# Substitutions in a nanobody against pyridoxamine 5'-phosphate oxidase

The target is pyridoxamine 5'-phosphate oxidase from a Chloroflexota bacterium, possibly a single domain of it. The site is mostly loops, with aromatic side chains set beside acidic ones. Every structure and binding effect described here is computed, and none is measured.

Target sequence: MNVISTEAQKRLETEQNIWMGSVRPDGRPHLAPIWFVWEAGKIYVSTDPKSVKAHNIQSNPRVVMALESGLKPVICEGSAETVSAPWPEEIIAAFLKKYEWDITKEEQYNQLIAITPDRWLVW

Starting nanobody: QVQLQESGGGLVQPGGSLRLSCAASGSISSAYKVGWYRQAPGKQREPVAISTYSGTLRYAEPVKGRFTISRDNAQNKVYLQMNSLKPEDTAVYYCWLQLPPNGGESWGQGTQVTVSS

The predicted pose of the binder on its target:
């Protein structure tokens, strides 16, 4: 796995949204923006278990994550998996710090997904 | 998408009070920030009062002590009580909220508040 720059890591820490690409069971792509945190070398999102992206990763865990800028792209190819409760305290704290969002109290967007990066495309 | 509709604006004399109401077309209990913005003629839209997920209330400095934001999650309504109104408060007031999972914003159409003798 290639290493991302300090600048790219700072952007992952501070930028509000990441685009999450996933694959439907029929092969059609899906793309949606989502709040995320960058912790311990992984991207975490919390989403609705009934959402298209949550459904997609059950049959195909391959995802692509991209920050918003097309001028200075940060793109991550990786694998998604659902994180079982109880969730790590550092992830809960990261969402609270970044978004003032207590994901442990969330009734709708309560599926925590970890994305493990396999490859970075940056330039 | 949650739709927002404001009411309660109008013409009021300096020192008067108004209560703005914002009705949401769906649940606001999952909203992580709700609030009121205003835009005076020739100025940029600015935040007035925001209620955060944690229950923290944030007010713009010119309105502190005079305006109070509240919400009623059961009725899907957000309110702005405006007391001791001044001509400088004249603006279009917009209801606003921000939703997970991507911070998507919803805005009302705005309601005019005019403070004039």
């Amino acid at each position: 796995m290639n290493v991302i720059s300090t600048e790219a890591q700072k952007r992952l820490e501070t930028e509000q949204n990441i685009w999450m690409g996933s694959v439907r069971p029929d092969g059609r792509p899906h793309l949606a923006p989502i709040w995320f945190v960058w912790e311990a070398g992984k991207i975490y999102v919390s989403t609705d278990p009934k959402s298209v992206k949550a459904h997609n990763i059950q049959s195909n865990p391959r995802v692509v994550m991209a920050l918003e800028s097309g001028l200075k792209p940060v793109i991550c190819e990786g694998s998604a998996e659902t994180v079982s409760a109880p969730w790590p305290e550092e992830i809960i704290a990261a969402f609270l710090k970044k978004y003032e969002w207590d994901i442990t109290k969330e009734e709708q967007y309560n599926q925590l997904i970890a994305i493990t990066p396999d490859r970075w495309l940056v330039w | 998408q949650v739709q927002l509709q404001e009411s309660g604006g109008g013409l009021v004399q300096p020192g008067g009070s108004l209560r703005l109401s914002c009705a949401a077309s769906g649940s606001i209990s999952s909203a992580y920030k709700v609030g009121w913005y205003r835009q005076a003629p020739g100025k940029q839209r600015e935040p007035v009062a925001i209620s955060t997920y944690s229950g923290t209330l944030r007010y713009a400095e010119p309105v502190k002590g005079r305006f109070t934001i509240s919400r009623d999650n059961a009725q899907n309504k957000v309110y702005l009580q405006m007391n001791s109104l001044k001509p400088e408060d004249t603006a279009v007031y917009y209801c606003w909220l921000q939703l997970p999972p991507n911070g998507g914003e919803s805005w009302g159409q705005g309601t005019q508040v005019t403070v004039s003798s």

Numbering runs sequentially along each chain, without an antibody scheme. Substitutions are always in the binder.

At the start, the binder's Tyr32 in CDR1 rests against target Trp35 and Trp101, and its Arg58 in CDR2 forms a salt bridge with target Glu100. Its CDR3 residues Pro100, Pro101 and Asn102 cover target Asn17, Pro33, Ile34, Trp35, Trp101 and Tyr109. Each mutant is built on the incumbent, the best design so far, and compared with it.

## Mutant 1

CDR3 takes valine in place of Gln98, glutamine in place of Pro100 and lysine in place of Pro101. Gln98 has no lasting contact. Pro100 lies against target Trp35, Trp101 and Tyr109, while Pro101 meets target Ile34 and Tyr109 and shares a backbone hydrogen bond with Trp35.

The combination seems to diminish predicted affinity sharply, and no reliable binding pose emerges. Trading rigid rings for flexible polar chains may suit this aromatic surface poorly, though the substitutions cannot be judged separately.

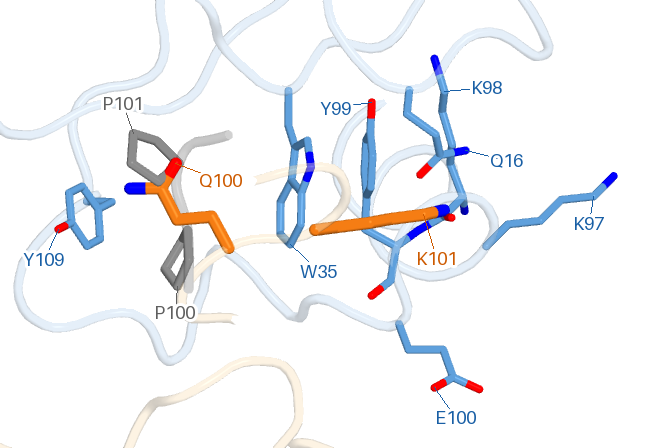
Glutamine in place of Pro100 and lysine in place of Pro101, overlaid on the earlier pose near target Trp35 and Tyr109, with old side chains gray, new ones orange and target residues blue. These views use one predicted model apiece and draw its polar contacts as dashes; the description keeps to bonds found in a majority of the models.

## Mutant 2

This mutant has glycine in place of Ser30, histidine in place of Arg58 and methionine in place of Pro101. Ser30 grazes target Glu106 and Gln108, Arg58 pairs with target Glu100, and Pro101 sits by target Ile34, Trp35 and Tyr109.

It is predicted to bind far less well than the incumbent, and its placement is uncertain. Histidine is shorter than arginine and mostly neutral, so a lost salt bridge is one possible cause.

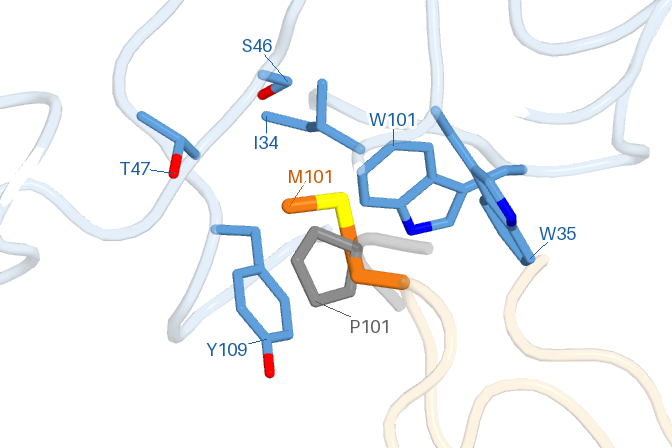
Methionine in place of Pro101, near target Ile34, Trp35 and Tyr109.

## Mutant 3

The only substitution is isoleucine in place of Pro100, whose ring nestles among target Trp35, Trp101 and Tyr109.

Isoleucine is likely a major setback, leaving no dependable model of the complex. Hydrophobicity alone appears insufficient here. Proline's compact shape, or the restraint it puts on the CDR3 backbone, probably matters.

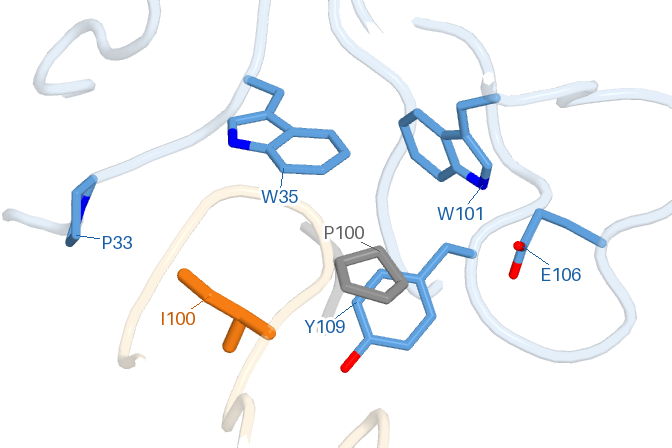
Isoleucine in place of Pro100, near target Trp35, Trp101 and Tyr109.

## Mutant 4

CDR3 receives arginine in place of Gln98, proline in place of Asn102 and arginine in place of Gly104. Of the old residues only Asn102 holds the target steadily, touching its Pro33 and making backbone hydrogen bonds to its Asn17 and Trp35.

These substitutions seem to weaken predicted binding greatly, and the pose is unresolved. The bulky, charged arginines could disturb the loop, but no single substitution can be blamed.

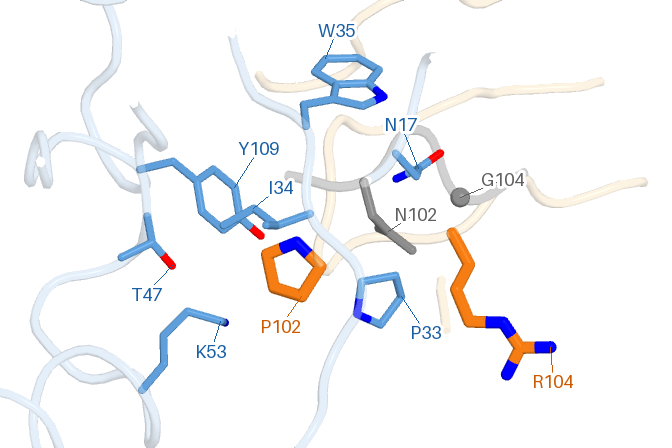
Proline in place of Asn102 and arginine in place of Gly104, overlaid on the earlier pose near target Asn17, Pro33 and Trp35.

## Mutant 5

CDR2 carries leucine in place of Ser54, which has no persistent contact with the target.

The mutant roughly matches the incumbent in predicted binding and is not kept. Leucine reaches target Glu100, but a nonpolar contact with a charged surface residue presumably adds little.

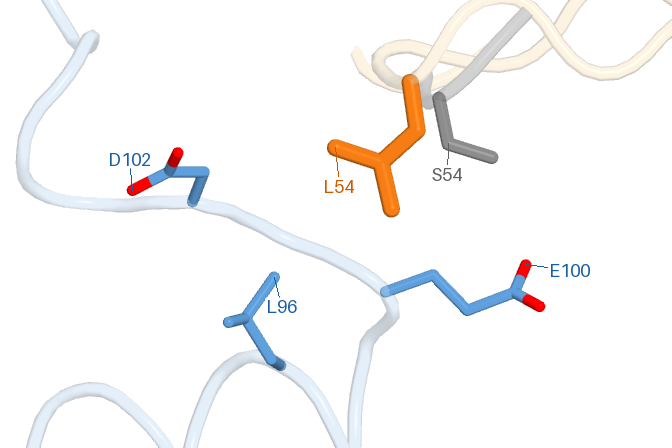
Leucine in place of Ser54, near target Leu96, Glu100 and Asp102.

## Mutant 6

The substitutions are proline in place of Tyr32, lysine in place of Tyr53 and arginine in place of Gly103. Tyr32 leans on target Trp35 and Trp101. Tyr53 brushes target Glu100, Trp101, Asp102 and Lys105, and Gly103 just reaches target Trp35.

The set is likely a severe setback, with no trustworthy pose. Adding proline and removing glycine both restrict the backbone and might reshape the loops, although the cause stays open.

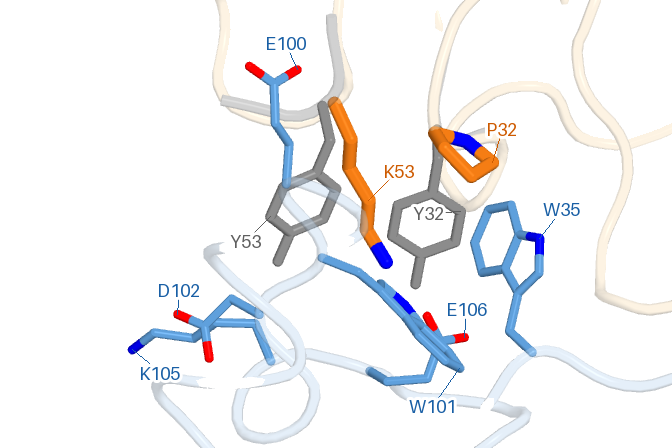
Proline in place of Tyr32 and lysine in place of Tyr53, overlaid on the earlier pose near target Trp35, Trp101 and Asp102.

## Mutant 7

This mutant combines histidine in place of Tyr53, leucine in place of Ser54 and serine in place of Asn102. Tyr53 skims the target around Trp101, Ser54 is essentially free, and Asn102 engages target Asn17, Pro33 and Trp35.

The combination seems to enhance predicted affinity, and it becomes the incumbent. His53 settles against target Trp101 and hydrogen-bonds to the backbone of target Asp102. Ser102 keeps the asparagine's contacts, while Leu54 touches the target only lightly. The smaller ring at 53 is a plausible source of the gain, but it is not tested alone.

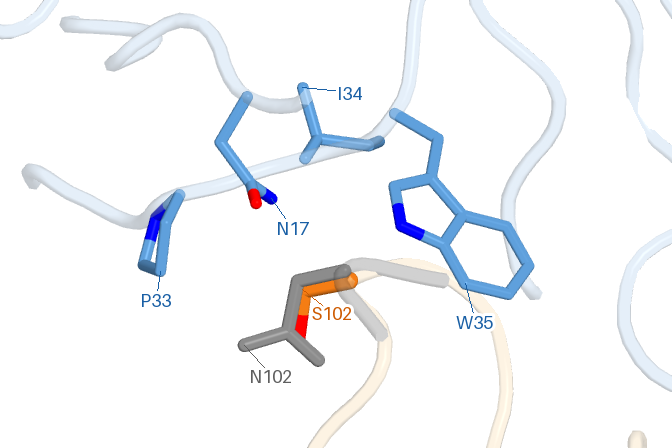
Serine in place of Asn102, near target Asn17, Pro33, Ile34 and Trp35.

## Mutant 8

Here CDR2 has arginine in place of Leu54, which lies loosely by target Leu96, Glu100, Asp102 and Lys105.

The mutant falls far below the incumbent in predicted binding and has no settled pose. Nearby acids do not guarantee a salt bridge. Arginine may be too long for the space or be repelled by target Lys105.

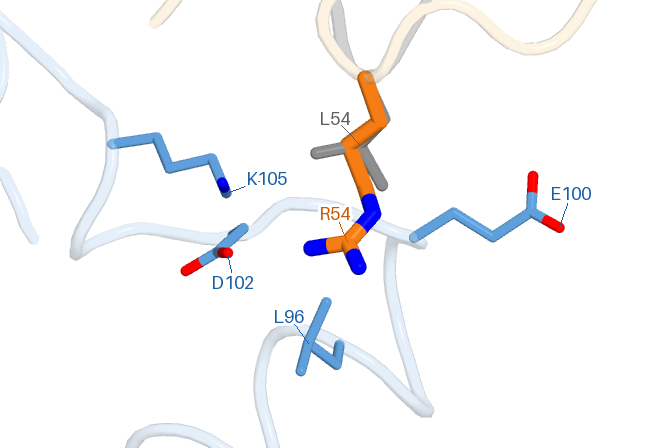
Arginine in place of Leu54, near target Leu96, Glu100, Asp102 and Lys105.

## Mutant 9

CDR3 takes tyrosine in place of Pro100. In this incumbent the proline touches target Trp101 and Tyr109 and makes a backbone hydrogen bond to the latter.

Tyrosine is likely a large step backward, and the binder cannot be placed reliably. As with isoleucine, a larger side chain and a freer backbone appear to fit poorly, even when the newcomer is aromatic like its neighbors.

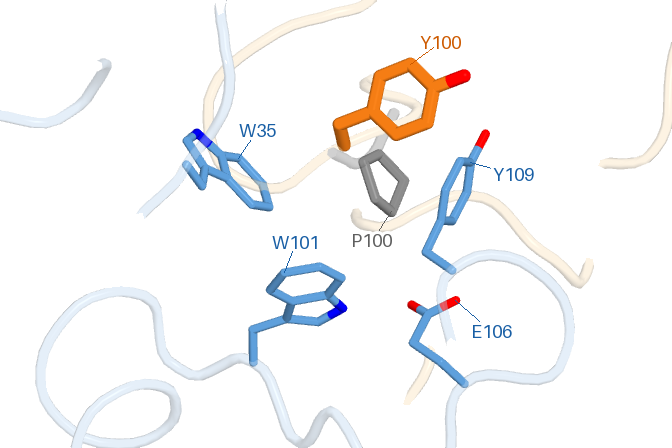
Tyrosine in place of Pro100, near target Trp35, Trp101 and Tyr109.

## Mutant 10

The mutant has aspartate in place of Ser30, tyrosine in place of Leu99 and valine in place of Pro101. Ser30 grazes target Gln108 and Tyr109, and Leu99 grazes target Trp35. Pro101 contacts target Ile34 and Tyr109 and bonds to the Trp35 backbone.

Together they seem to reduce predicted affinity steeply, with no credible pose. Aspartate near the target's acidic loop or crowding by tyrosine could contribute, but neither is isolated.

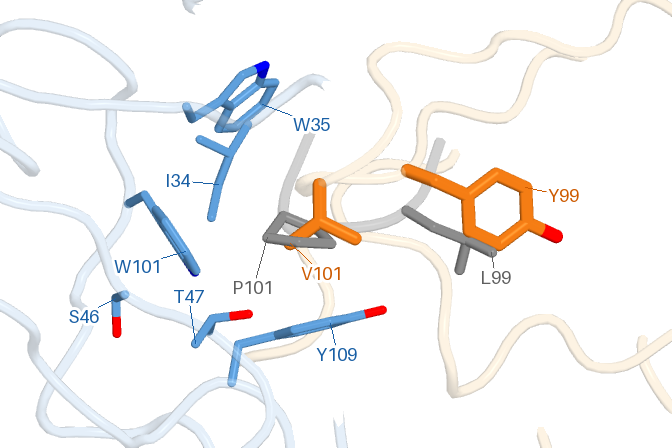
Valine in place of Pro101 and tyrosine in place of Leu99, near target Ile34, Trp35 and Tyr109.

## Mutant 11

The single substitution is leucine in place of Ser102, which touches target Pro33 and makes backbone hydrogen bonds to target Asn17 and Trp35.

This binder is predicted to underperform the incumbent by a wide margin, and its pose is undetermined. Since asparagine and serine both fit, the space may be too tight for a bulky, branched hydrocarbon.

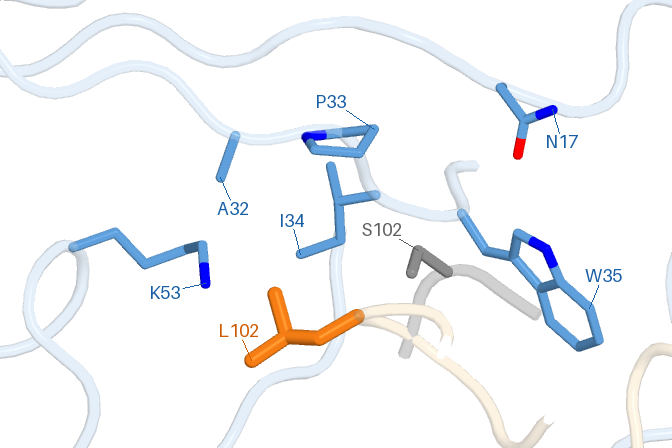
Leucine in place of Ser102, near target Asn17, Pro33 and Trp35.

## Mutant 12

CDR1 carries valine in place of Tyr32. The tyrosine rests on target Trp35 and Trp101 and now also hydrogen-bonds to the backbone of target Tyr99.

Valine is likely an improvement, and this mutant becomes the incumbent. Val32 keeps the tryptophan contacts without the hydrogen bond. Elsewhere, binder Lys33 gains a salt bridge with target Glu100, Leu54 meets target Leu96, and Gln98 meets target Trp35. The hydrogen bonds from binder His53 and Pro100 disappear. A smaller side chain probably lets the surrounding loops settle closer.

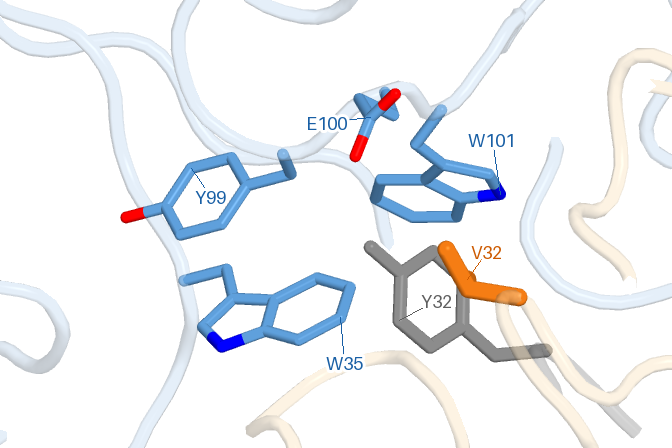
Valine in place of Tyr32, near target Trp35, Tyr99 and Trp101.

## Mutant 13

The substitutions are isoleucine in place of Leu54, valine in place of Arg58 and glutamate in place of Pro101. Leu54 contacts target Leu96 and Glu100, Arg58 pairs with that glutamate, and Pro101 holds target Ile34, Trp35 and Tyr109.

The set seems to diminish predicted affinity. Val58 loses the salt bridge and Ile54 makes only glancing contact. Glu101 touches and hydrogen-bonds to target Tyr109 but gives up Ile34 and Trp35. Binder Ser102 trades its backbone bonds for another hydrogen bond to target Asn17, and Ser30 gains target Glu106 and Tyr109. The missing salt bridge may outweigh these gains, though its share is unknown.

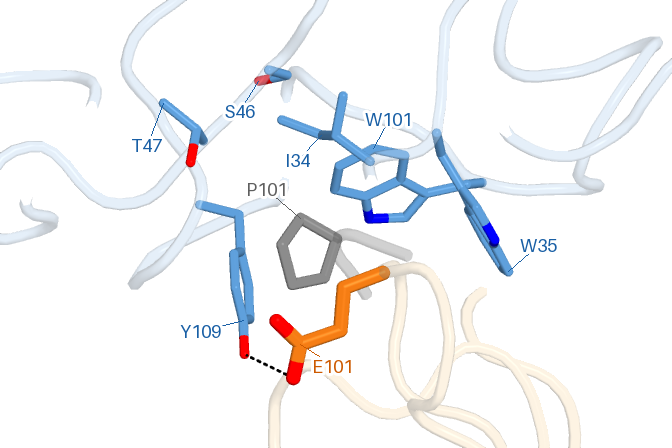
Glutamate in place of Pro101, near target Ile34, Trp35 and Tyr109.

## Mutant 14

This mutant has serine in place of Leu54, leucine in place of Pro101 and proline in place of Ser102. Leu54 lies on target Leu96 and Glu100. Pro101 and Ser102 span target Pro33, Ile34 and Tyr109 and make backbone hydrogen bonds to target Asn17 and Trp35.

It outperforms the incumbent in predicted binding and replaces it. Pro102 fits against target Asn17, Pro33, Ile34 and Trp35, Leu101 lies on target Tyr109, and Ser54 makes only faint contact. Binder Ser30 hydrogen-bonds to target Glu106 and touches Tyr109, while His53 regains its bond to the target Asp102 backbone.

Close nonpolar contact may compensate for the lost CDR3 hydrogen bonds, but the credit belongs to the set. Proline at 102 also appears in mutant 4, so its value may depend on its neighbors.

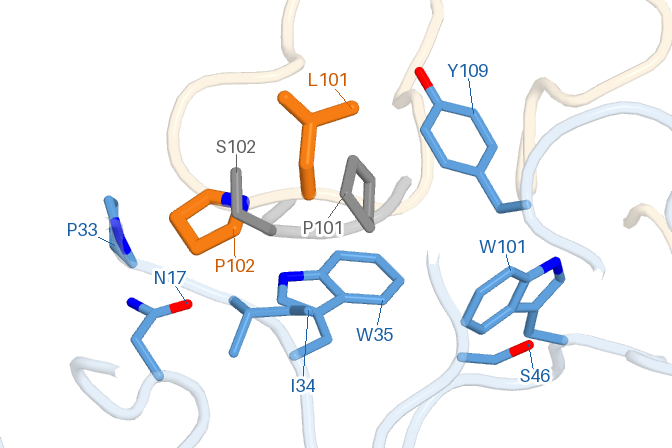
Proline in place of Ser102 and leucine in place of Pro101, near target Asn17, Pro33, Ile34, Trp35 and Tyr109.

## Mutant 15

The binder takes glycine in place of Val32, tyrosine in place of His53 and tryptophan in place of Pro102. Val32 touches target Trp35 and Trp101. His53 lies along target Trp101, Asp102 and Lys105, bonded to the Asp102 backbone, and Pro102 covers target Asn17 and Pro33 through Trp35.

The combination is likely a heavy setback and yields no convincing pose. Glycine removes a nonpolar contact and tryptophan may overfill its space, but the effects are entangled.

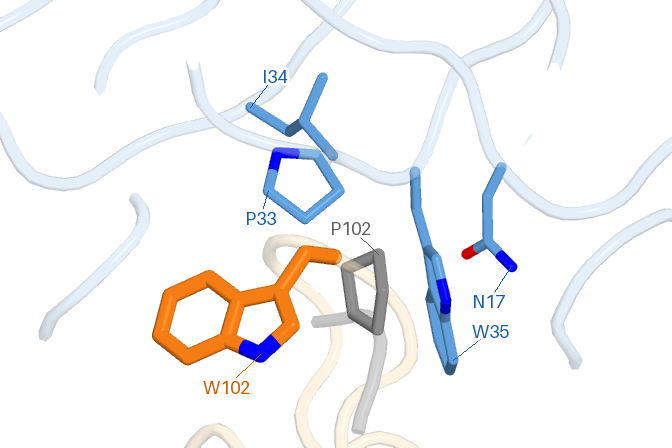
Tryptophan in place of Pro102, near target Asn17, Pro33, Ile34 and Trp35.

## Mutant 16

The substitutions are methionine in place of Val32, methionine in place of Pro100 and tryptophan in place of Pro102. All the old residues touch target Trp35. Val32 and Pro100 also meet target Trp101, Pro100 reaches Tyr109, and Pro102 adjoins Asn17, Pro33 and Ile34.

Predicted affinity seems to drop drastically, and the binder's position is unclear. Each replacement is larger, so crowding is plausible, consistent with the single substitutions that add bulk at 100 and 102.

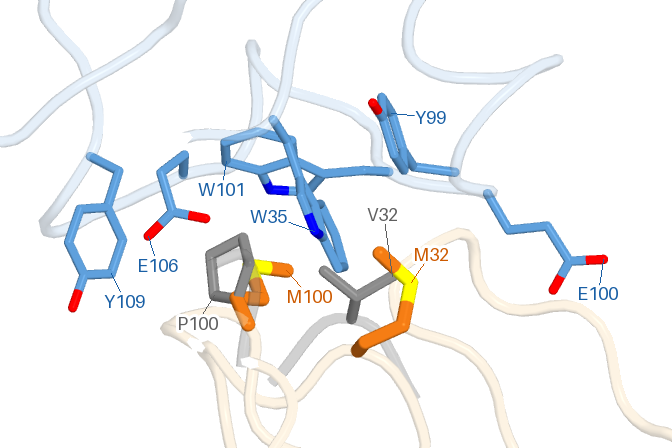
Methionine in place of Val32 and of Pro100, near target Trp35, Trp101 and Tyr109.

## The resulting design

Mutant 14 is the best overall, with a confidently modelled interface and far better predicted binding than the start. It carries valine in place of Tyr32, histidine in place of Tyr53, leucine in place of Pro101 and proline in place of Asn102. Position 54 is back to serine.

Final nanobody: QVQLQESGGGLVQPGGSLRLSCAASGSISSAVKVGWYRQAPGKQREPVAISTHSGTLRYAEPVKGRFTISRDNAQNKVYLQMNSLKPEDTAVYYCWLQLPLPGGESWGQGTQVTVSS

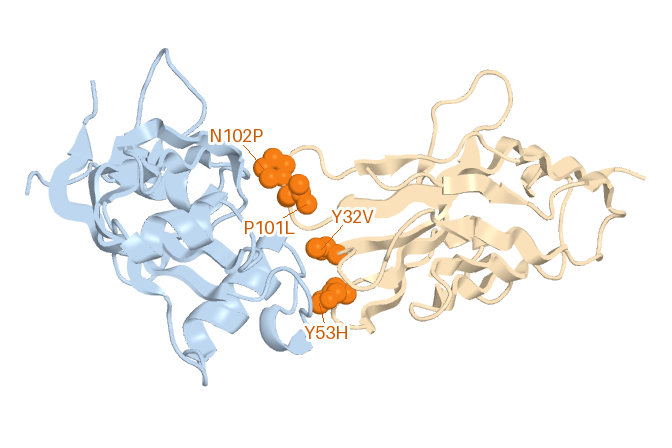
The final complex, with the target pale blue, the binder pale orange and side chains that differ from the start as orange spheres.

## What the target wants

The predictions favor compact nonpolar side chains against the target's Trp35, Trp101 and Tyr109. Binder Pro100 is the clearest requirement, since every mutant lacking it fares far worse, and valine suits position 32 better than tyrosine. Leu101 with Pro102 is favored as a pair, covering target Tyr109 and the patch from Pro33 to Trp35.

Around this core, the models favor positive Lys33 and Arg58 facing target Glu100, histidine at 53 beside target Trp101 and the Asp102 backbone, and serine at 30 near target Glu106. These rest on modelled contacts and combined substitutions, so they are less certain. Position 54 accepts serine or leucine.

The predictions argue against replacing Pro100, putting arginine at 54, or placing leucine or, probably, anything bulkier at 102. More tentatively, they disfavor giving up the salt bridge from Arg58.